A glutamate projecting from an alanine-rich helix face marked the binding site on the target, a DUF3298 domain-containing protein from Xanthomonadaceae. The binder was a 122-residue nanobody. All structures and all effects on binding reported here came from computation, not experiment.

Target sequence: MWLPGRGEMLTAERLVPSAEGWQVVARQVAEQLAASAQVRAIDGALSPQERKSLLDSALRMIDEGTGPDPANFAQFEPVPAPDGRIAALRFVFPPYQVGPYADGVQYAQVPAATLLPYVAGEYQALFVQ

Starting nanobody: QVQLQESGGGLVQAGGSLRLSCAASGNISGIIATGWYRQAPGKEREFVASIYRGGFTDYADSVKGRFTISRDNAKNTVYLQMNSLKPEDTAVYYCAVVQRISERSLSLELYWGQGTQVTVSS

Modelled complex:
Amino acid sequence: MWLPGRGEMLTAERLVPSAEGWQVVARQVAEQLAASAQVRAIDGALSPQERKSLLDSALRMIDEGTGPDPANFAQFEPVPAPDGRIAALRFVFPPYQVGPYADGVQYAQVPAATLLPYVAGEYQALFVQ
Amino acid sequence: QVQLQESGGGLVQAGGSLRLSCAASGNISGIIATGWYRQAPGKEREFVASIYRGGFTDYADSVKGRFTISRDNAKNTVYLQMNSLKPEDTAVYYCAVVQRISERSLSLELYWGQGTQVTVSS
Repeated sequence: MWLPGRGEMLTAERLVPSAEGWQVVARQVAEQLAASAQVRAIDGALSPQERKSLLDSALRMIDEGTGPDPANFAQFEPVPAPDGRIAALRFVFPPYQVGPYADGVQYAQVPAATLLPYVAGEYQALFVQ
Repeated sequence: QVQLQESGGGLVQAGGSLRLSCAASGNISGIIATGWYRQAPGKEREFVASIYRGGFTDYADSVKGRFTISRDNAKNTVYLQMNSLKPEDTAVYYCAVVQRISERSLSLELYWGQGTQVTVSS
């Protein structure tokens, strides 16, 4: 993520420097992606068996693609609040990272309140408190 | 078991507004998403909008800019504000929740409300 006011590229590792932080982020991202997969599975003409099979495959790939390694969360962008501070981070997942039948790029959001306990001190002021 | 009760449907003229409510009760721990779906007579059920734990929202293209999904956590209630209603919005609207049922794995269950009728007259 580019920080124009600081003239720097902010990486996932620098933003969240602890393994504990990545466990929390990874858990919330996996849940959101899994819920999205369930929501998408309802909308269609698939048989119950086909729906279950596709959902099971998506859930397995989500689990594998969202391990608590910052490399899995390298692509992210800010979701701004009205005052211009960061209300959430939106993580971006390329095709096939978190789904066997990717409909393109997939996204998950983690709110500032979840992130802040794990954000490095020098970056905390960027976020909605 | 989680229980879902939709309300707020009714008859409205085109261009009007309605707000639907989906109140959750019973075993509500582990709800990670709530969605709205609709089904017109003779058609398949289709996605309308969803809201996720953490506040992320998603909308069907046909309702973007007209419908807004929101959540009141104190009341365990999700709302669908429907503005600029059109006759093609006429349907039974269902809420559904996605609930995580295991701490050890991504095991999800899906629960449906009974539906509420929305009728938009020209």

Numbering is sequential along each chain, and residues belong to the binder unless marked as the target's. Each variant was built on and compared with the reference, the best design at that point.

The first variant carried Ile32→Val + Leu106→Phe + Leu110→Ile. In CDR1, Ile32 had touched target Glu31 and Ala35; in CDR3, Leu106 had covered target Ala30 and Ala34, and Leu110 target Ile42. With these mutations, engagement was predicted to be impaired. Val32 and Ile110 kept the same partners, while Phe106 left the alanines for target Leu59, a shift that may have weakened packing.

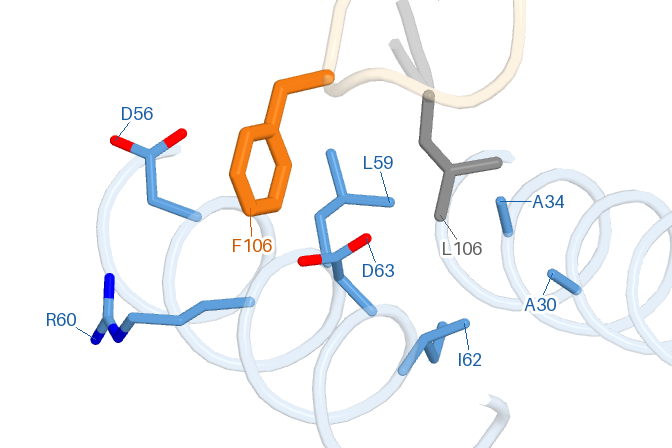
Leu106→Phe near target Ala30, Ala34 and Leu59, with the old side chain gray, the new one orange and target residues blue. These views use one predicted model apiece and draw its polar contacts as dashes; a bond that most other predictions lack is treated as absent in the text.

In Ala33→Leu + Tyr52→Ser + Leu106→Pro, Ala33 had grazed target Ala35, Tyr52 of CDR2 had lain across target Gln32, Ala35 and Ser36, and Leu106 had covered the target alanines. The combination was computed to be strongly unfavorable for binding. No reliable complex emerged, so contacts could not explain it, although losing an aromatic surface or constraining CDR3 with proline could have contributed.

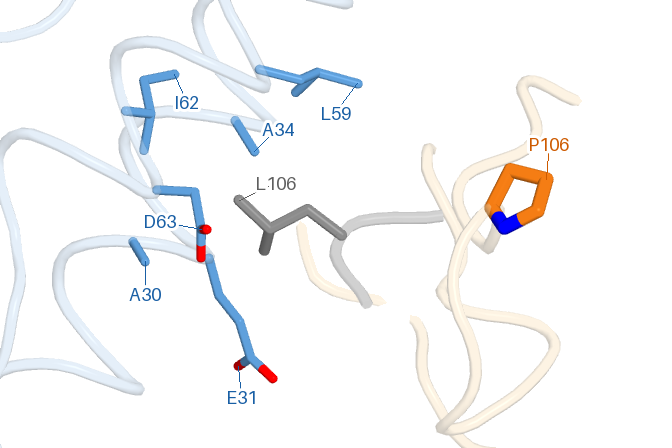
Leu106→Pro, laid onto the earlier design's pose, near target Ala30, Ala34 and Leu59.

Ile32→His + Arg53→Ser + Leu108→Gln altered the packing of Ile32 on target Glu31 and Ala35, the salt bridge from Arg53 to target Glu31, and the contact of Leu108 with target Ala34. Modelled affinity fell. Gln108 hydrogen-bonded to the target helix backbone, but His32 lost target Ala35 and Ser53 had no stable partner. The new polar bonds perhaps did not repay the cost of burying polar groups.

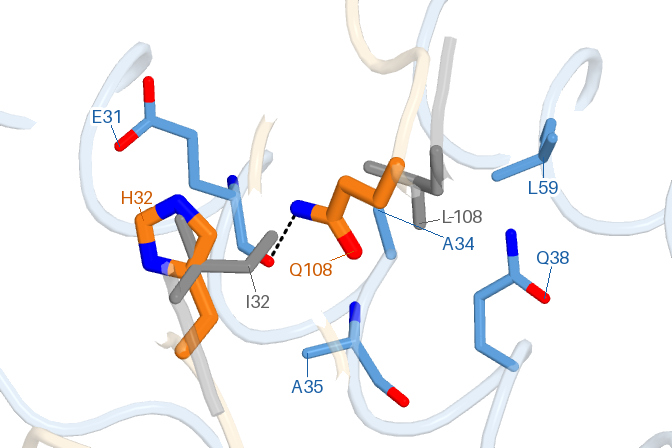
Leu108→Gln and Ile32→His beside target Glu31, Ala34, Ala35 and Gln38.

Arg53→Asp + Leu106→Pro replaced the same arginine and the leucine over target Ala30 and Ala34. In the model, the pair seemed highly unfavorable to binding. Neither new residue held a steady contact, so the design probably suffered from giving up both a salt bridge and nonpolar packing.

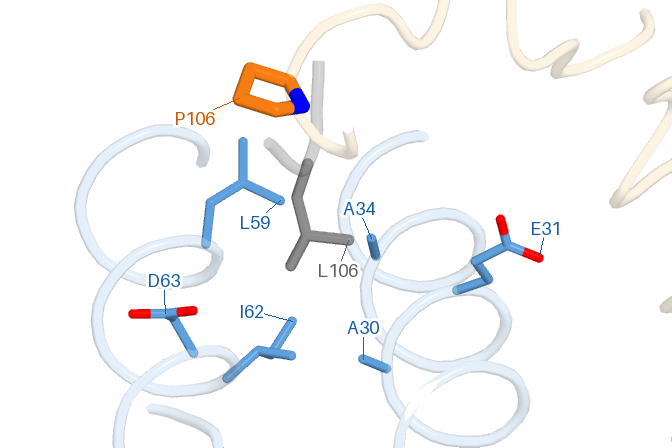
Leu106→Pro with target Ala30, Glu31, Ala34 and Leu59.

Ile32→Val + Arg53→Asp + Leu106→Phe changed two neighbors of target Glu31 and the leucine on the target alanines. Predicted affinity was left lower. Phe106 reached target Ala34, Leu59, Ile62 and Asp63, but Val32 lost target Ala35 and Asp53 only brushed target Gln32. Turning a partner of target Glu31 into an acid may have outweighed the broader packing.

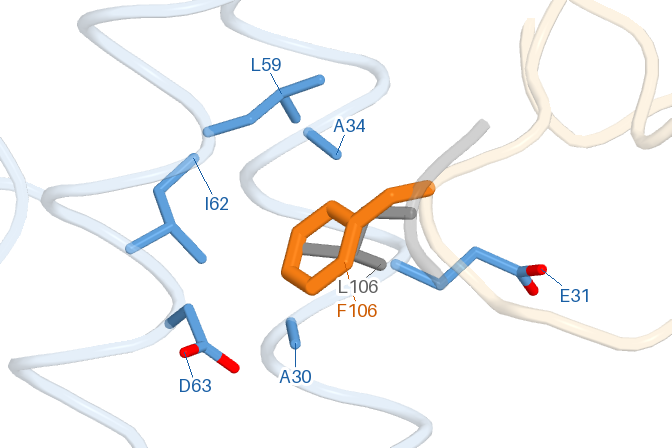
Leu106→Phe among target Ala34, Leu59, Ile62 and Asp63.

Ile32→Val + Arg53→Ser + Ser105→Val changed those same two neighbors of target Glu31, plus a CDR3 serine with no regular partner. This set was predicted to help binding and became the reference. Val32 added target Gln32 to its contacts, while Ser53 and Val105 touched the target only lightly. The Gly54 backbone bonded to target Gln109, and Phe56 reached target Tyr107. A smaller residue 53 may have let CDR2 settle against the target strand, though Ser53 had also appeared in a poorer variant.

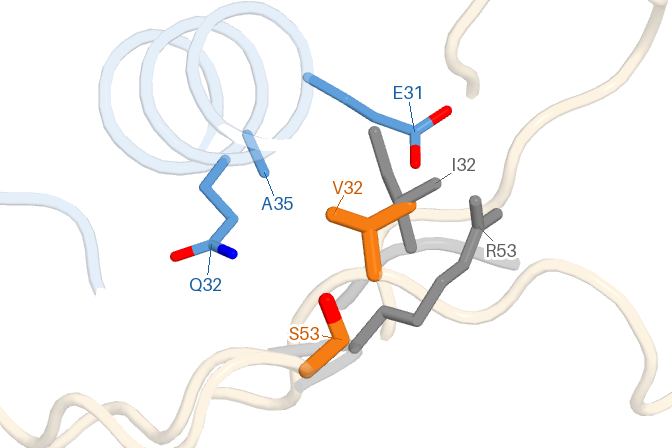
Ile32→Val and Arg53→Ser beside target Glu31, Gln32 and Ala35.

Val98→Ile + Arg100→Asp + Leu106→Val lay within CDR3, where Val98 had met target Ala35 and Gln38, Arg100 had paired with target Glu31, and Leu106 had spanned target Ala30, Ala34 and Leu59. Engagement was expected to be severely impaired. Ile98 kept its partners, but Asp100 put a negative charge beside target Glu31, which was also the only contact of Val106. Repulsion and lost nonpolar packing were the likely causes.

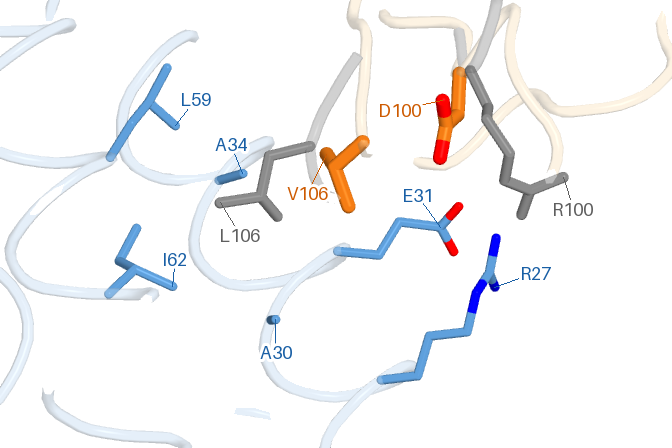
Leu106→Val and Arg100→Asp near target Arg27, Ala30, Glu31 and Ala34.

In Gly54→Tyr + Gly55→Ser + Arg100→Phe, Gly54 had bonded to target Gln109, Gly55 had grazed it, and Arg100 had bridged to target Glu31. The mutations were computed to be very unfavorable for binding. Tyr54 rested on target Gln32 without the backbone bond, and Phe100 touched target Glu31 without complementing its charge. Losing both polar anchors plausibly explained the drop.

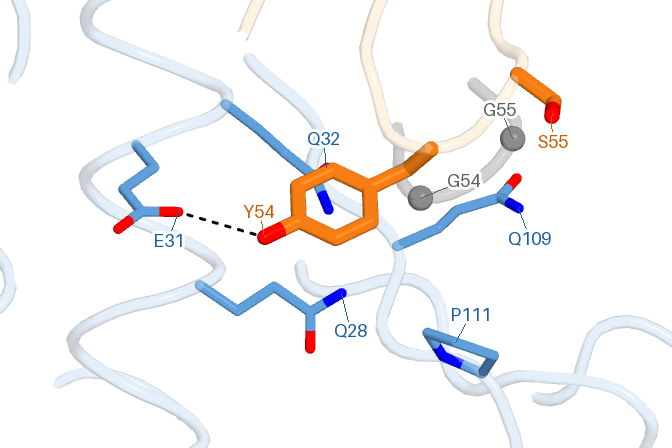
Gly54→Tyr and Gly55→Ser near target Gln28, Gln32 and Gln109.

Ser50→Arg + Ser53→Arg + Glu103→Ala changed lightly engaged positions: Ser50 had skimmed target Val39, Ser53 had skimmed target Gln32, and Glu103 had no lasting contact. Predicted affinity fell sharply. The binder could not be placed with confidence. Because the starting design had accommodated Arg53, crowding by Arg50 was a reasonable but unproven explanation.

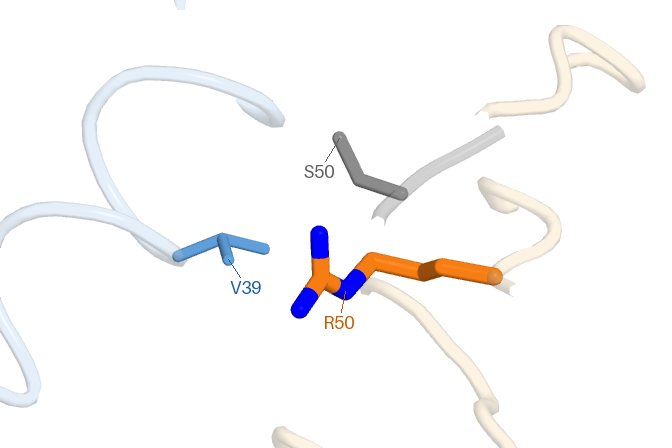
Ser50→Arg beside target Val39.

Ser50→Ala + Gly54→Ile + Arg100→Lys involved the light contact with target Val39, the backbone bond to target Gln109 and the salt bridge to target Glu31. In the model, it appeared unfavorable to binding. Ala50 packed against target Val39, and Lys100 retained the bridge but lay near the like-charged target Arg27. Ile54 met target Gln32 and lost the backbone bond, while Phe56 left target Tyr107, suggesting a looser hold on the strand.

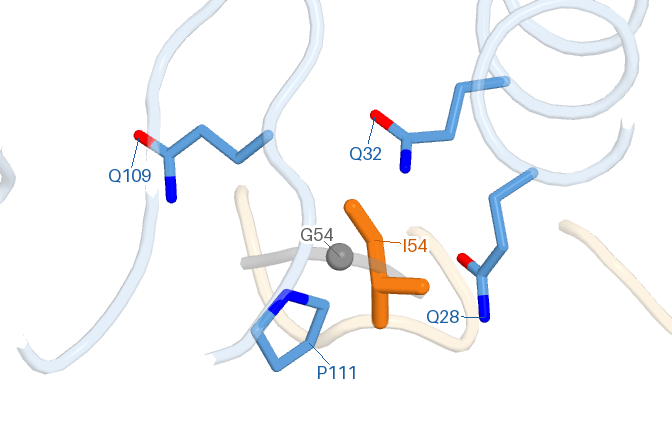
Gly54→Ile with target Gln28, Gln32, Gln109 and Pro111.

In Phe56→Ala + Leu108→Phe, Phe56 had lain against target Tyr107 and Gln109, and Leu108 against target Ala34 and Ala35, with a backbone bond to target Gln38. Computed affinity ended lower. Ala56 scarcely reached target Gln109, and Phe108 packed against target Ala34 and Gln38 without that bond. The ring added on the helix apparently did not make up for the one removed from the strand.

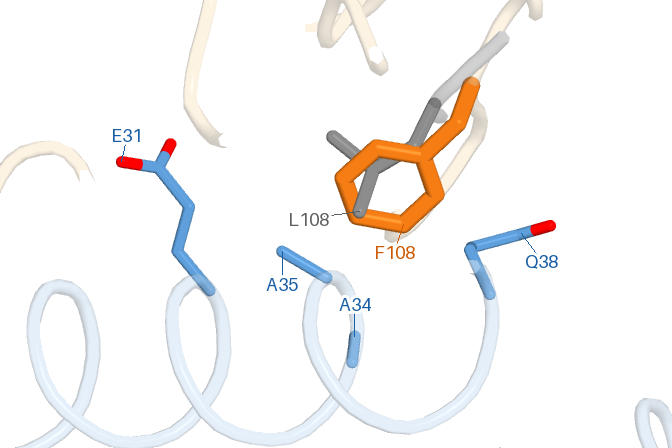
Leu108→Phe beside target Ala34, Ala35 and Gln38.

Glu103→Gln + Leu106→Phe replaced an unengaged glutamate and the leucine on target Ala30, Ala34 and Leu59. The pair was predicted to aid binding and was carried forward. Gln103 only brushed target Arg27, whereas Phe106 kept the leucine's partners and added target Ile62 and Asp63. The ring probably helped by extending coverage while retaining target Ala30, which earlier Phe106 variants had lost, although it was never tested alone.

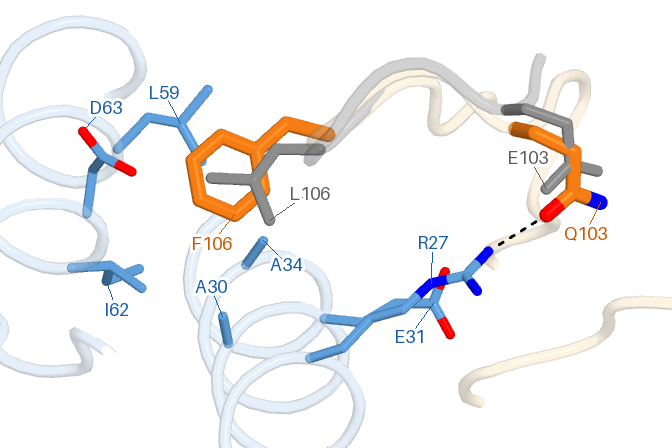
Leu106→Phe and Glu103→Gln with target Arg27, Ala30, Ala34, Leu59 and Ile62.

Ser53→Asp + Gly55→Ala changed CDR2 residues in marginal contact with target Gln32 and Gln109, respectively. Engagement was predicted to be greatly impaired. Asp53 remained marginal, Ala55 had no steady partner, and Val32 lost target Gln32 and Ala35, although Asp58 gained a salt bridge to target Arg40. An acid near target Glu31, or reduced backbone freedom at position 55, may have disturbed the loops.

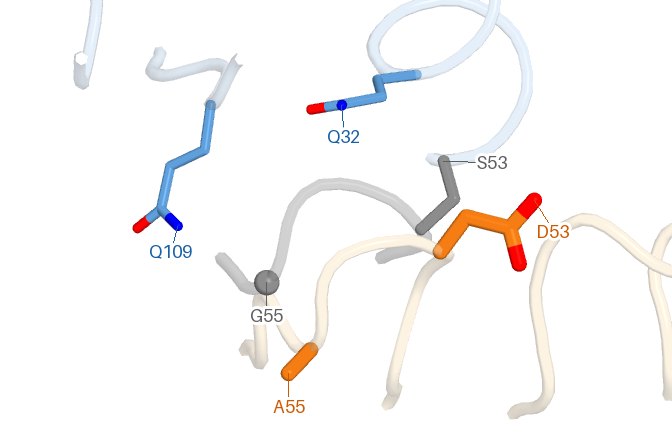
Ser53→Asp and Gly55→Ala near target Gln32 and Gln109.

In Gly54→Thr + Arg104→Ser + Leu110→Gln, Gly54 had bonded to target Gln109, Arg104 had no stable partner, and Leu110 had rested on target Ile42. The set was computed to be favorable for binding and became the reference. Thr54 kept the backbone bond, hydrogen-bonded to target Gln32 and packed against target Gln28, Gln109 and Pro111. Gln110 hydrogen-bonded to target Gln38, and Ser104 stayed free. A small hydroxyl side chain seemed to suit the glutamine-lined surroundings of position 54 better than tyrosine or isoleucine, though Gln110 may have shared the credit.

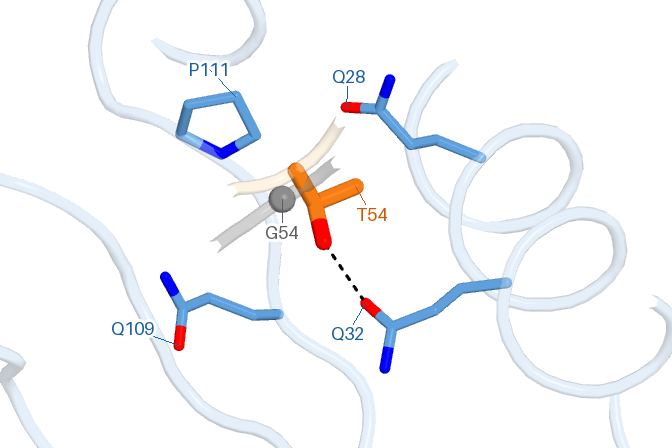
Gly54→Thr among target Gln28, Gln32, Gln109 and Pro111.

Ser50→Asp + Tyr52→Arg + Gly55→Ala replaced two residues grazing target Val39 and Gln109, and the tyrosine that covered target Gln32, Ala35 and Ser36 while hydrogen-bonding to the last. Modelled affinity dropped steeply. Arg52 bonded to the backbone of target Tyr107 but abandoned target Ala35 and Ser36, and Asp50 sat against target Val39. Uncovering the helix and placing a charge on a nonpolar surface were both likely costs.

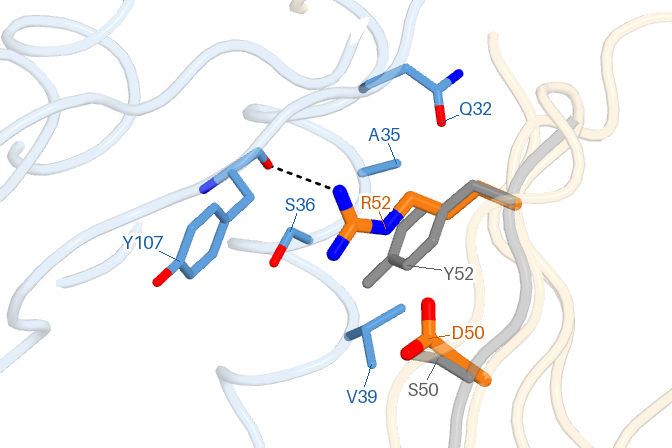
Tyr52→Arg and Ser50→Asp with target Gln32, Ala35, Ser36, Val39 and Tyr107.

In Ala33→Asn + Arg100→Leu + Gln110→Tyr, Ala33 had brushed target Ala35 and Val39, Arg100 had bridged to target Glu31, and Gln110 had bonded to target Gln38. By prediction, the set was markedly unfavorable to binding. The nanobody docked differently, with Leu100 on target Ala30 and Asp63, Tyr110 bonded to target Asp56, and Asn33 unengaged. The removed polar interactions may have helped fix its orientation.

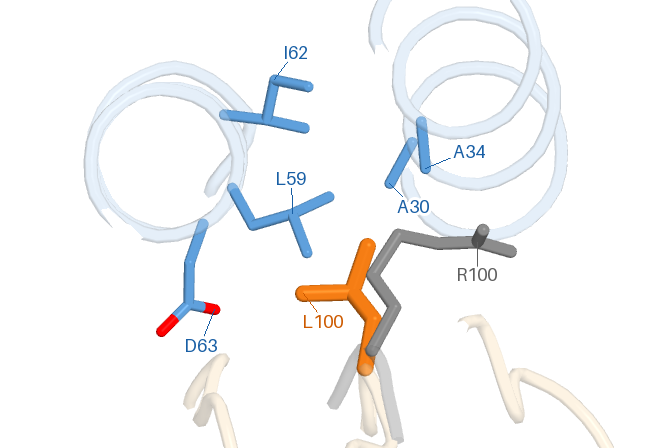
Arg100→Leu, with the old binder laid onto the new pose, near target Ala30, Leu59 and Asp63.

The best design carried Ile32→Val + Arg53→Ser + Gly54→Thr + Glu103→Gln + Arg104→Ser + Ser105→Val + Leu106→Phe + Leu110→Gln. Its interface was modelled with confidence, and its predicted binding was far better than that of the start.

Final nanobody: QVQLQESGGGLVQAGGSLRLSCAASGNISGIVATGWYRQAPGKEREFVASIYSTGFTDYADSVKGRFTISRDNAKNTVYLQMNSLKPEDTAVYYCAVVQRISQSVFSLEQYWGQGTQVTVSS

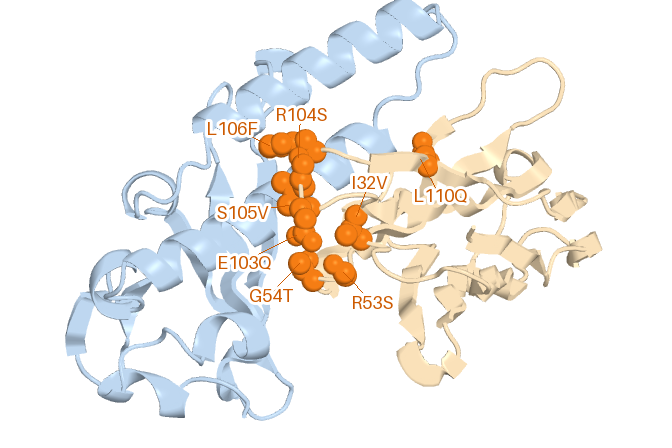
The final complex, with the target pale blue, the binder pale orange and side chains that differ from the start as orange spheres.

Since mutations always came in groups, preferences at single positions remained inferences. The predictions favored nonpolar coverage of target Ala34 and Ala35 by Val32, Tyr52, Val98 and Leu108, with Phe106 extending to target Leu59 and Ile62. Framework aromatics Tyr37, Phe47 and Trp112, never varied, covered target Val39 and Ile42. Around this core, they favored Arg100 opposite target Glu31, a hydrogen-bonding side chain at position 110 for target Gln38, and a compact Ser53–Thr54–Gly55 turn that, with aromatic Phe56, engaged target Gln32, Tyr107 and Gln109. They disfavored variants with acids at 53 or 100, uncharged residues at 100, charges at 50, large hydrophobic groups at 54, proline or valine at 106, or replacements of Tyr52, Gly55 or Phe56.